The target is a DUF4280 domain-containing protein.

Target sequence: MPQQVCMGAMMTCSFGVAPSSLVVLPVNRVTTNYMPDANIMDNKPLVNILPFGMCSSPANPAVAAATAAALGVLTPMPCTPATVAPWAPGSPTVMIANMPALNNTCTLNCMWGGVITFTQAGQVTVEVG

Starting minibinder: GPYGFQEVARAAAEAVIDLIENGDYDELKRLIRKQIRKFAGYLDMLREFSESIAEYLDEEDREAFLEVVEEVFAEQ

In silico complex, binder last:
Amino acid sequence: MPQQVCMGAMMTCSFGVAPSSLVVLPVNRVTTNYMPDANIMDNKPLVNILPFGMCSSPANPAVAAATAAALGVLTPMPCTPATVAPWAPGSPTVMIANMPALNNTCTLNCMWGGVITFTQAGQVTVEVG
Amino acid sequence: GPYGFQEVARAAAEAVIDLIENGDYDELKRLIRKQIRKFAGYLDMLREFSESIAEYLDEEDREAFLEVVEEVFAEQ
Repeated sequence: MPQQVCMGAMMTCSFGVAPSSLVVLPVNRVTTNYMPDANIMDNKPLVNILPFGMCSSPANPAVAAATAAALGVLTPMPCTPATVAPWAPGSPTVMIANMPALNNTCTLNCMWGGVITFTQAGQVTVEVG
Repeated sequence: GPYGFQEVARAAAEAVIDLIENGDYDELKRLIRKQIRKFAGYLDMLREFSESIAEYLDEEDREAFLEVVEEVFAEQ
């Protein structure tokens, strides 16, 4: 059963070297165990989605520039999460702050090619389909 | 921008505007502190990101945002 994602959920990126945790801004939010519940619009770069350490994607412009300076040797640079599209797919039935609720089976695409997925929802009590 | 940051910065600016206009400066400070931790010594790059965000803010919001950024960076 999919679990409701809340602030502090743990995530990984397919091009990131380290996990990151989701930030959910608490204004007008329903909470689970005192943590704000997330929706599919909690995708804002460097606000909701913090860096996954260093990034190895050649499509990341900083990585591309560093790699070129290194004569083609892939050179990682800090993650700059280019997450401008919403999380997908979101709950078909449950809304949080008027947007589909985010559960731990949802994925988020970074414009630099990374796929962001959850490893922990941040709570274990509430399930959201 | 030369690193493709403009689309990323515009998306981030939308959330920053909400924080500033709601007066949630404590939340904004906490967020910037988290950003600093996650950028692991690349603070010049984070500053450039912050300045890119500021370009999408009107003059008043920009001044408020950059003041908070400088305050938090000075804590380092």

Every structure and binding outcome here is a computed prediction, not a measurement.

## Trial 1: A11M and K38W

With A11M and K38W, the design is less likely to bind, by the model, so the starting sequence remains the baseline. In binder helix 1, Met11 keeps alanine's contact with target Pro45 and adds Lys44 and Val84. In helix 2, Trp38 lies against target Pro51 and Gly53 but gives up lysine's contact with Leu50 and its hydrogen bond to the Pro19 backbone. The extra bulk at either position could be responsible.

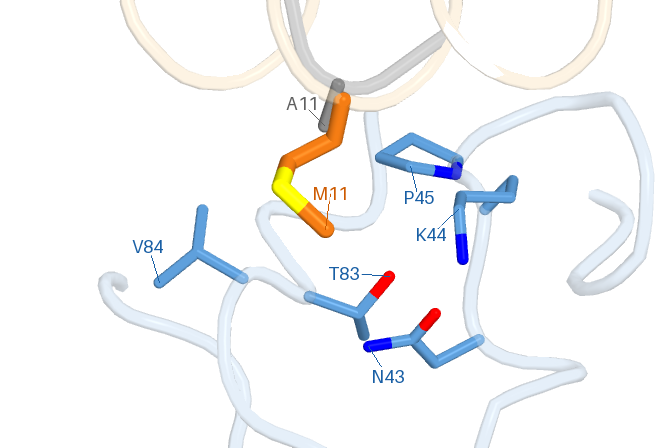
A11M beside target Lys44, Pro45 and Val84, with the old side chain gray, the new one orange and target residues blue. Throughout, dashed lines are the polar contacts of just the one model drawn; the text goes by what most predictions agree on, which may be fewer bonds.

## Trial 2: A11G and Y42Q

The model rates A11G with Y42Q far less likely to bind and cannot place this variant reliably. In the baseline, binder Ala11 meets target Pro45, and Tyr42, in a binder loop, rests on target Met54 and Pro78. Glutamine may be a poor substitute for a ring on that nonpolar patch, but the mutations' effects cannot be separated.

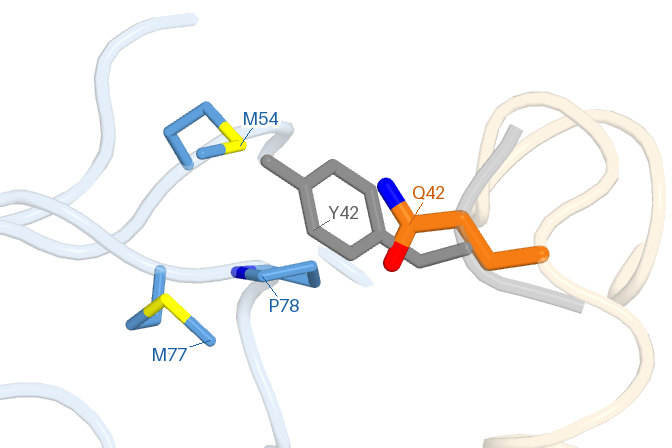
Y42Q with target Met54, Met77 and Pro78.

## Trial 3: A15D and Q35D

A15D and Q35D make predicted binding far less likely, leaving no dependable structure of the complex. Before mutation, binder Ala15 touches target Lys44 and Val47, while binder Gln35 hydrogen-bonds to the backbone of target Leu46. Burying a charged aspartate at either site is plausibly costly.

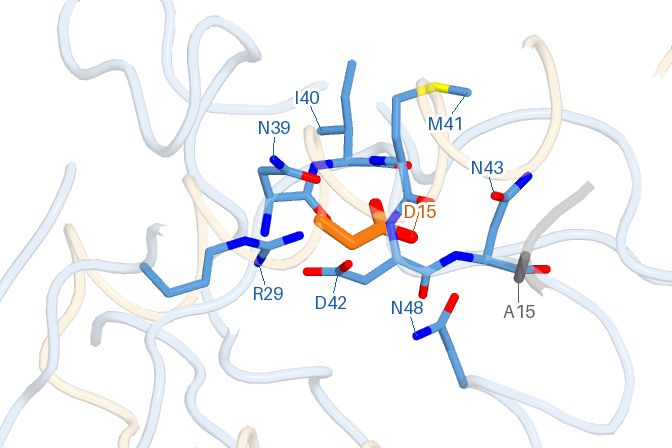
A15D, with the variant laid onto the earlier design's pose, near target Arg29, Asp42, Asn43 and Asn48.

## Trial 4: K34R

K34R is more likely to bind, by the model, and becomes the baseline. On binder helix 2, arginine keeps lysine's contact with target Leu50 and also reaches Val23. Its longer side chain and flat tip probably cover more of this nonpolar surface while preserving the charge. Elsewhere, binder Tyr42 picks up target Met77.

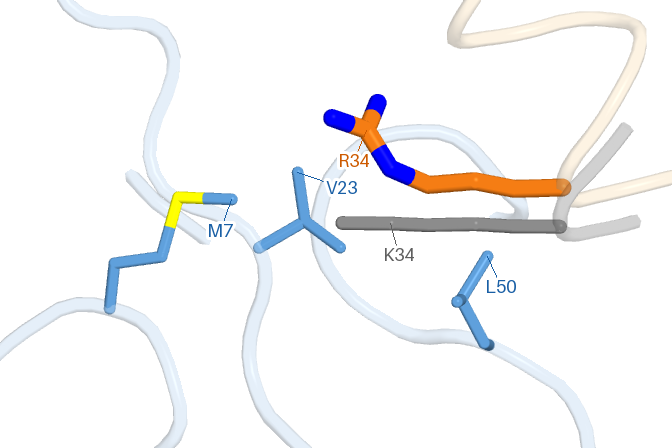
K34R with target Met7, Val23 and Leu50.

## Trial 5: L19M

L19M leaves the design far less likely to bind in the model. Both side chains reach from binder helix 1 to target Leu25, so the contacts do not explain the drop. Branched leucine may simply fit better than flexible methionine.

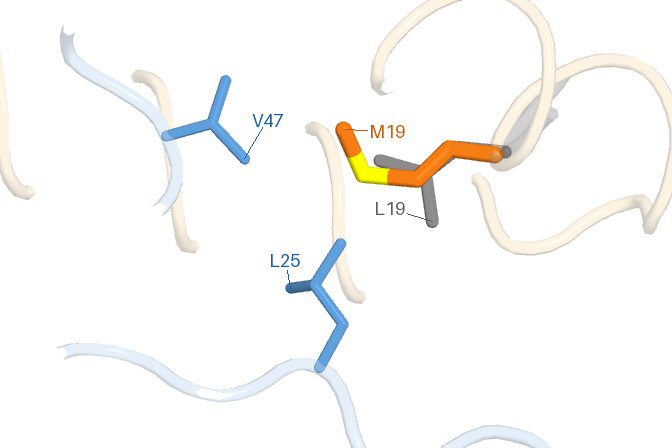
L19M near target Leu25 and Val47.

## Trial 6: A11E

Binding is predicted to be far less likely with A11E. Binder Glu11 retains alanine's contact with target Pro45, adds Val84 and forms a salt bridge with Lys44. Those gains do not account for the result; perhaps the cost of fitting a larger, charged group here outweighs them.

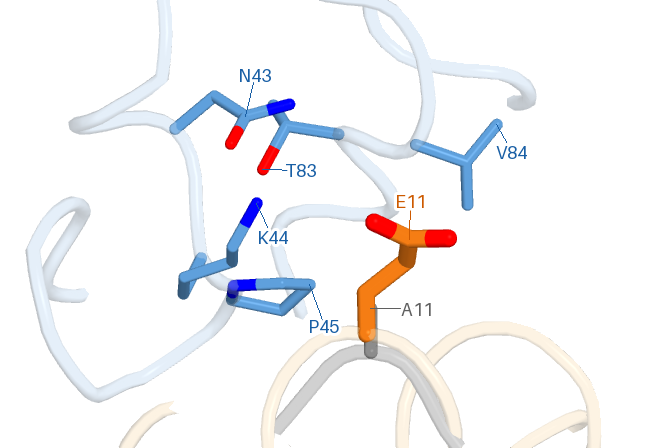
A11E beside target Lys44, Pro45 and Val84.

## Trial 7: A15S and L19E

Together, A15S and L19E give a design far less likely to bind, by the model, with no trustworthy placement. The baseline's Ala15 and Leu19 sit against target Val47 and Leu25, respectively. Polar replacements presumably suit these hydrophobic partners poorly, though either could dominate.

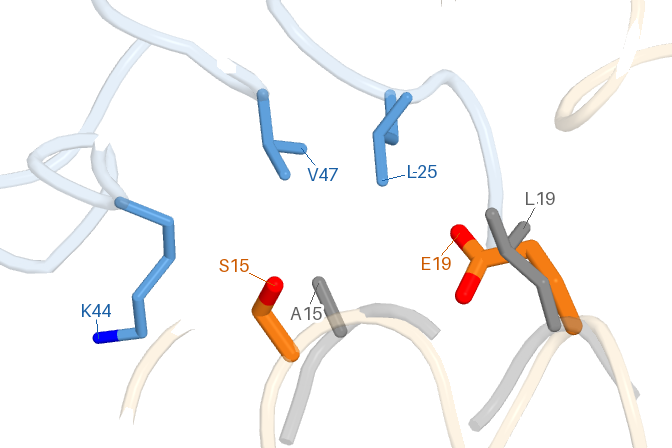
A15S and L19E, with the variant laid onto the earlier design's pose, near target Leu25, Lys44 and Val47.

## Trial 8: L19P and K38A

The model finds L19P with K38A far less likely to bind and settles on no convincing complex. The mutations remove the leucine that meets target Leu25 and the lysine that lies along target Leu50 and Pro51. Proline, lacking a backbone amide hydrogen, may also distort binder helix 1.

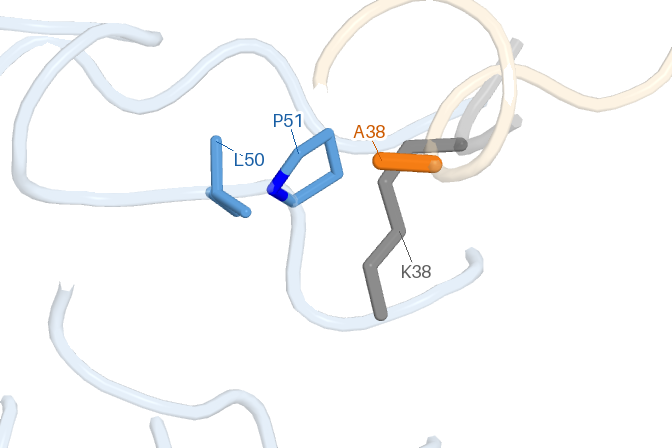
K38A with target Leu50 and Pro51.

## Trial 9: A15G and Q35L

With A15G and Q35L, predicted binding is more likely, and both join K34R in the baseline. Binder Leu35 forgoes glutamine's hydrogen bond to the target Leu46 backbone, but still touches that residue and adds Pro51. Binder Gly15 only grazes target Lys44 and Val47, where alanine rested on Val47. A better hydrophobic match at 35 or extra room at 15 could explain the gain.

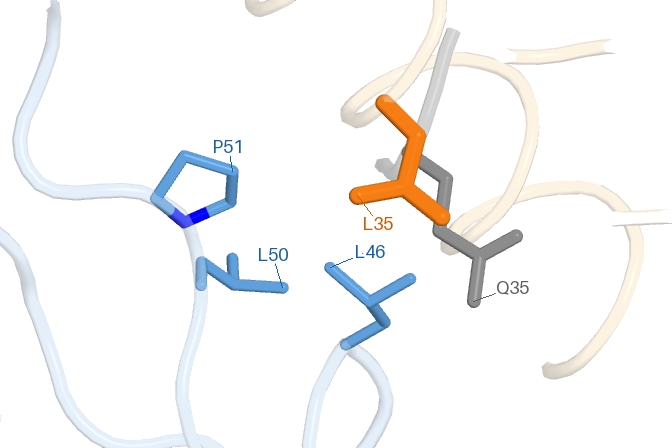
Q35L with target Leu46, Leu50 and Pro51.

## Trial 10: A11G and E27F

The design carrying A11G and E27F is more likely to bind, according to the model, and becomes the baseline. On binder helix 2, Glu27 hardly reaches target Val23 and Leu25, whereas Phe27 spreads over Met7, Val23, Leu25 and Pro26. Binder Gly11 trades alanine's packing against target Pro45 and Val84 for faint contact with Lys44 and Pro45. A ring covering a hydrophobic patch is an appealing explanation, but neither mutation is tested alone.

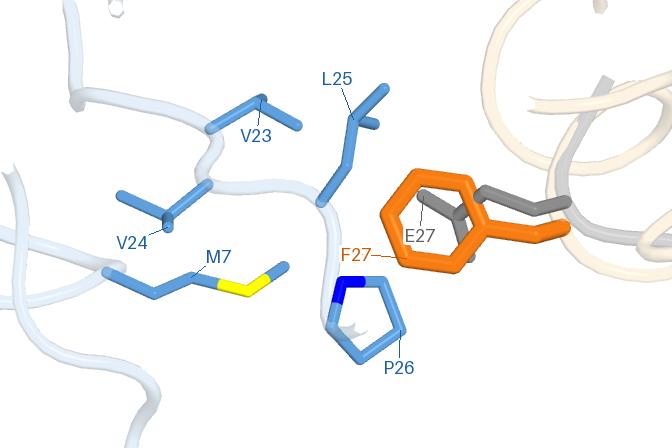
E27F with target Met7, Val23, Leu25 and Pro26.

## Trial 11: I17T and V68I

I17T and V68I leave predicted binding about as likely as before, and neither is kept. These positions, in binder helices 1 and 4, make no consistent target contact before or after, which probably explains their tolerance.

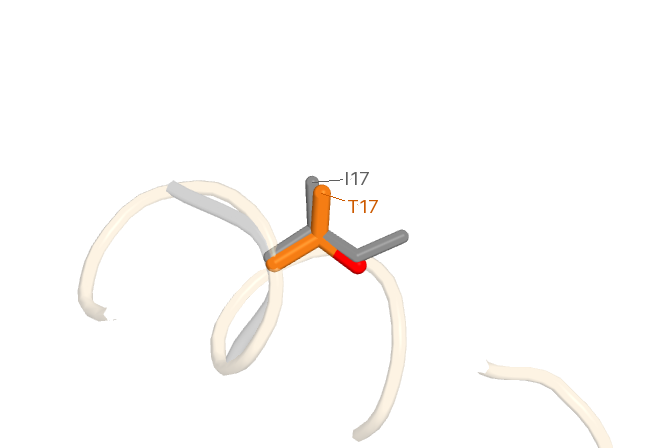
I17T, with no target residue close enough to be drawn.

## Trial 12: L19Q and F27E

By the model, L19Q with F27E is far less likely to bind. Binder Gln19 still meets target Leu25, but with a polar group, and binder Glu27 merely brushes Leu25 and Pro26 of the target patch that phenylalanine covered. The salt bridge from binder Glu14 to target Lys44 also disappears. Lost hydrophobic packing at one or both positions is a likely cause.

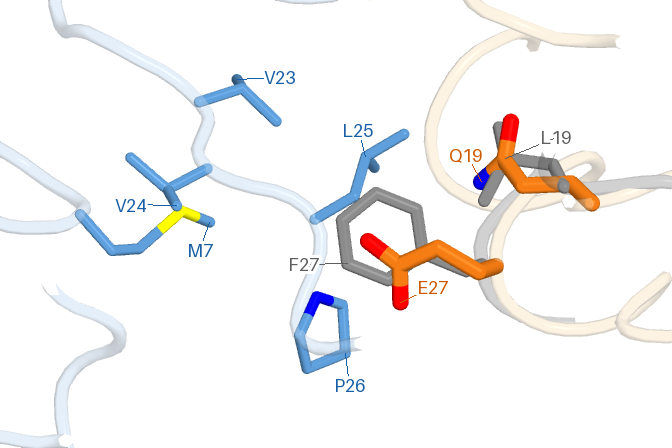
F27E and L19Q with target Met7, Val23, Leu25 and Pro26.

## Trial 13: D24R

D24R is about as likely to bind as the baseline, by the model, and is not carried forward. In a binder loop, Asp24 skims target Val27, while Arg24 lies against target Pro26 and hydrogen-bonds to its backbone. Binder Lys38 meanwhile loses its hydrogen bond to the target Pro51 backbone, possibly offsetting the gain.

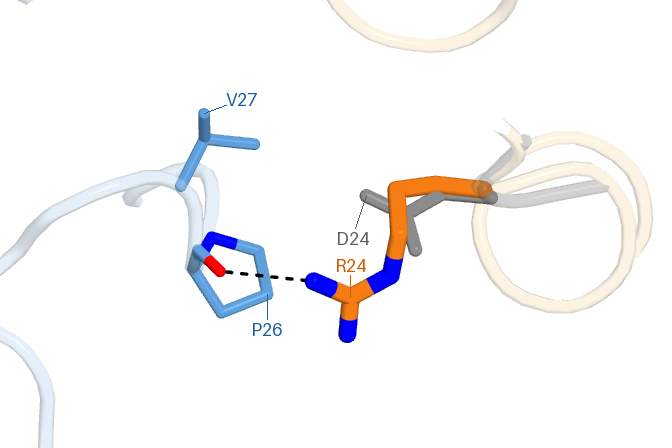
D24R beside target Pro26 and Val27.

## Trial 14: G4N

The modelled likelihood of binding hardly moves with G4N, so the baseline stands. Glycine and asparagine at this binder loop position both make only glancing contact with target Trp112. Neighboring binder Phe5 gains target Pro61, Thr80 and Trp112, without evident benefit.

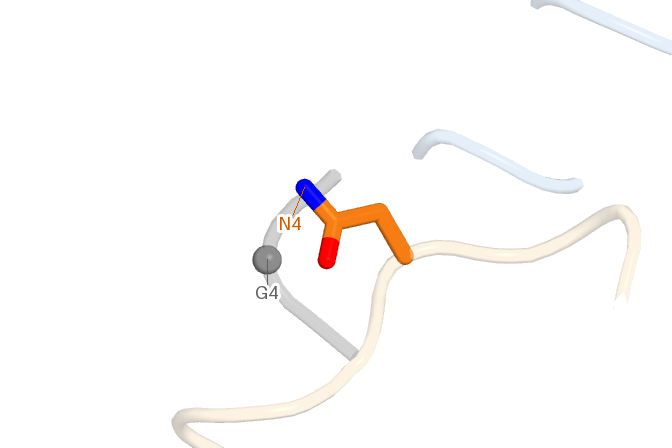
G4N, with the old binder laid onto the new pose and no target residue close enough to be drawn.

## Trial 15: D18I

With D18I, the model finds binding about equally likely, and the mutation is dropped. Ile18, in binder helix 1, settles against target Leu25 and Val27, where aspartate scarcely reached Leu25. The chemistry looks suitable, and the contacts do not reveal why it brings no advantage.

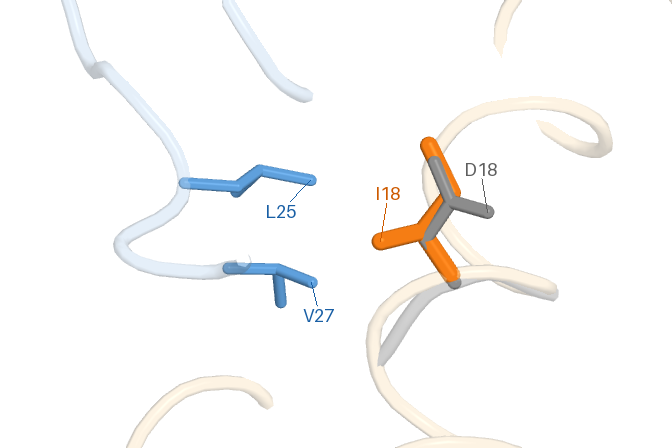
D18I with target Leu25 and Val27.

## Trial 16: N22T and K38S

N22T with K38S is neither clearly more nor less likely to bind in the model, leaving the baseline unchanged. Binder Thr22, in helix 1, keeps asparagine's contact with target Val27. Binder Ser38 still touches target Pro51 but loses lysine's hydrogen bond to its backbone, and binder Glu14 loses its salt bridge to target Lys44. Neither polar interaction appears essential here.

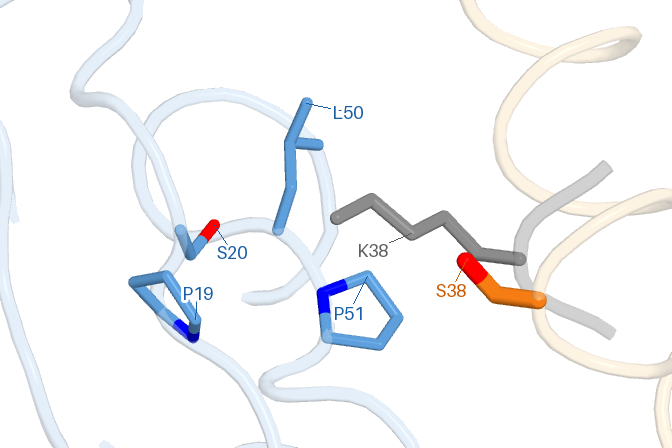
K38S near target Pro19, Ser20, Leu50 and Pro51.

## Trial 17: A12R

A12R is predicted to be far less likely to bind and is not kept. In binder helix 1, Ala12 lightly touches target Pro45, Leu46 and Val47; the arginine variant cannot be positioned with confidence. There is probably too little room for a long, charged side chain against this nonpolar loop.

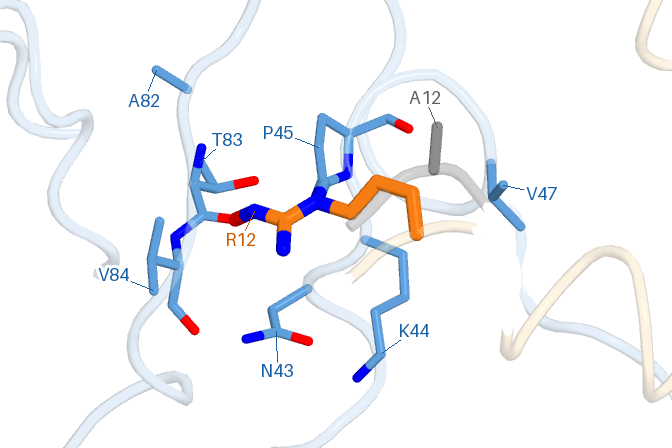
A12R with target Lys44, Pro45, Val47 and Ala82.

## What this target wants

The best design comes from trial 10 and carries A11G, A15G, E27F, K34R and Q35L. By the model, it is far more likely to bind than the start, and its interface is confidently predicted.

Final sequence: GPYGFQEVARGAAEGVIDLIENGDYDFLKRLIRRLIRKFAGYLDMLREFSESIAEYLDEEDREAFLEVVEEVFAEQ

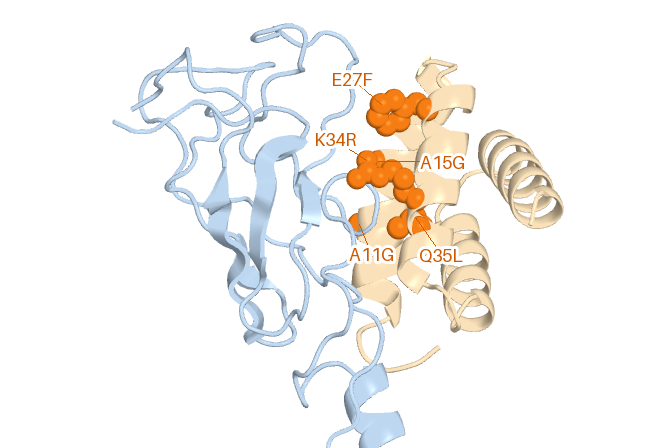
The final complex, with the target pale blue, the binder pale orange and side chains that differ from the start as orange spheres.

The predictions favor a largely hydrophobic binder face against the target's loops. Binder Leu19 meets target Leu25, binder Phe27 covers target Met7, Val23, Leu25 and Pro26, and binder Leu35 meets target Leu46 and Pro51, although support for positions 27 and 35 comes from paired mutations. Arginine is preferred to lysine at 34, where it finally touches target Leu50 and hydrogen-bonds to Ser21. Binder Val8, Leu31, Phe39, Tyr42, Met45 and Phe49 supply further packing, but none is tested alone.

The predictions also favor small residues at binder positions 11, 12 and 15, facing the target loop from Lys44 to Val47, while positions 4, 17, 18, 22, 24 and 68 tolerate the substitutions tried and 38 accepts serine. They argue against bulk or charge at those small positions, against replacing Leu19 even with methionine, and against assuming that an extra salt bridge or hydrogen bond will help.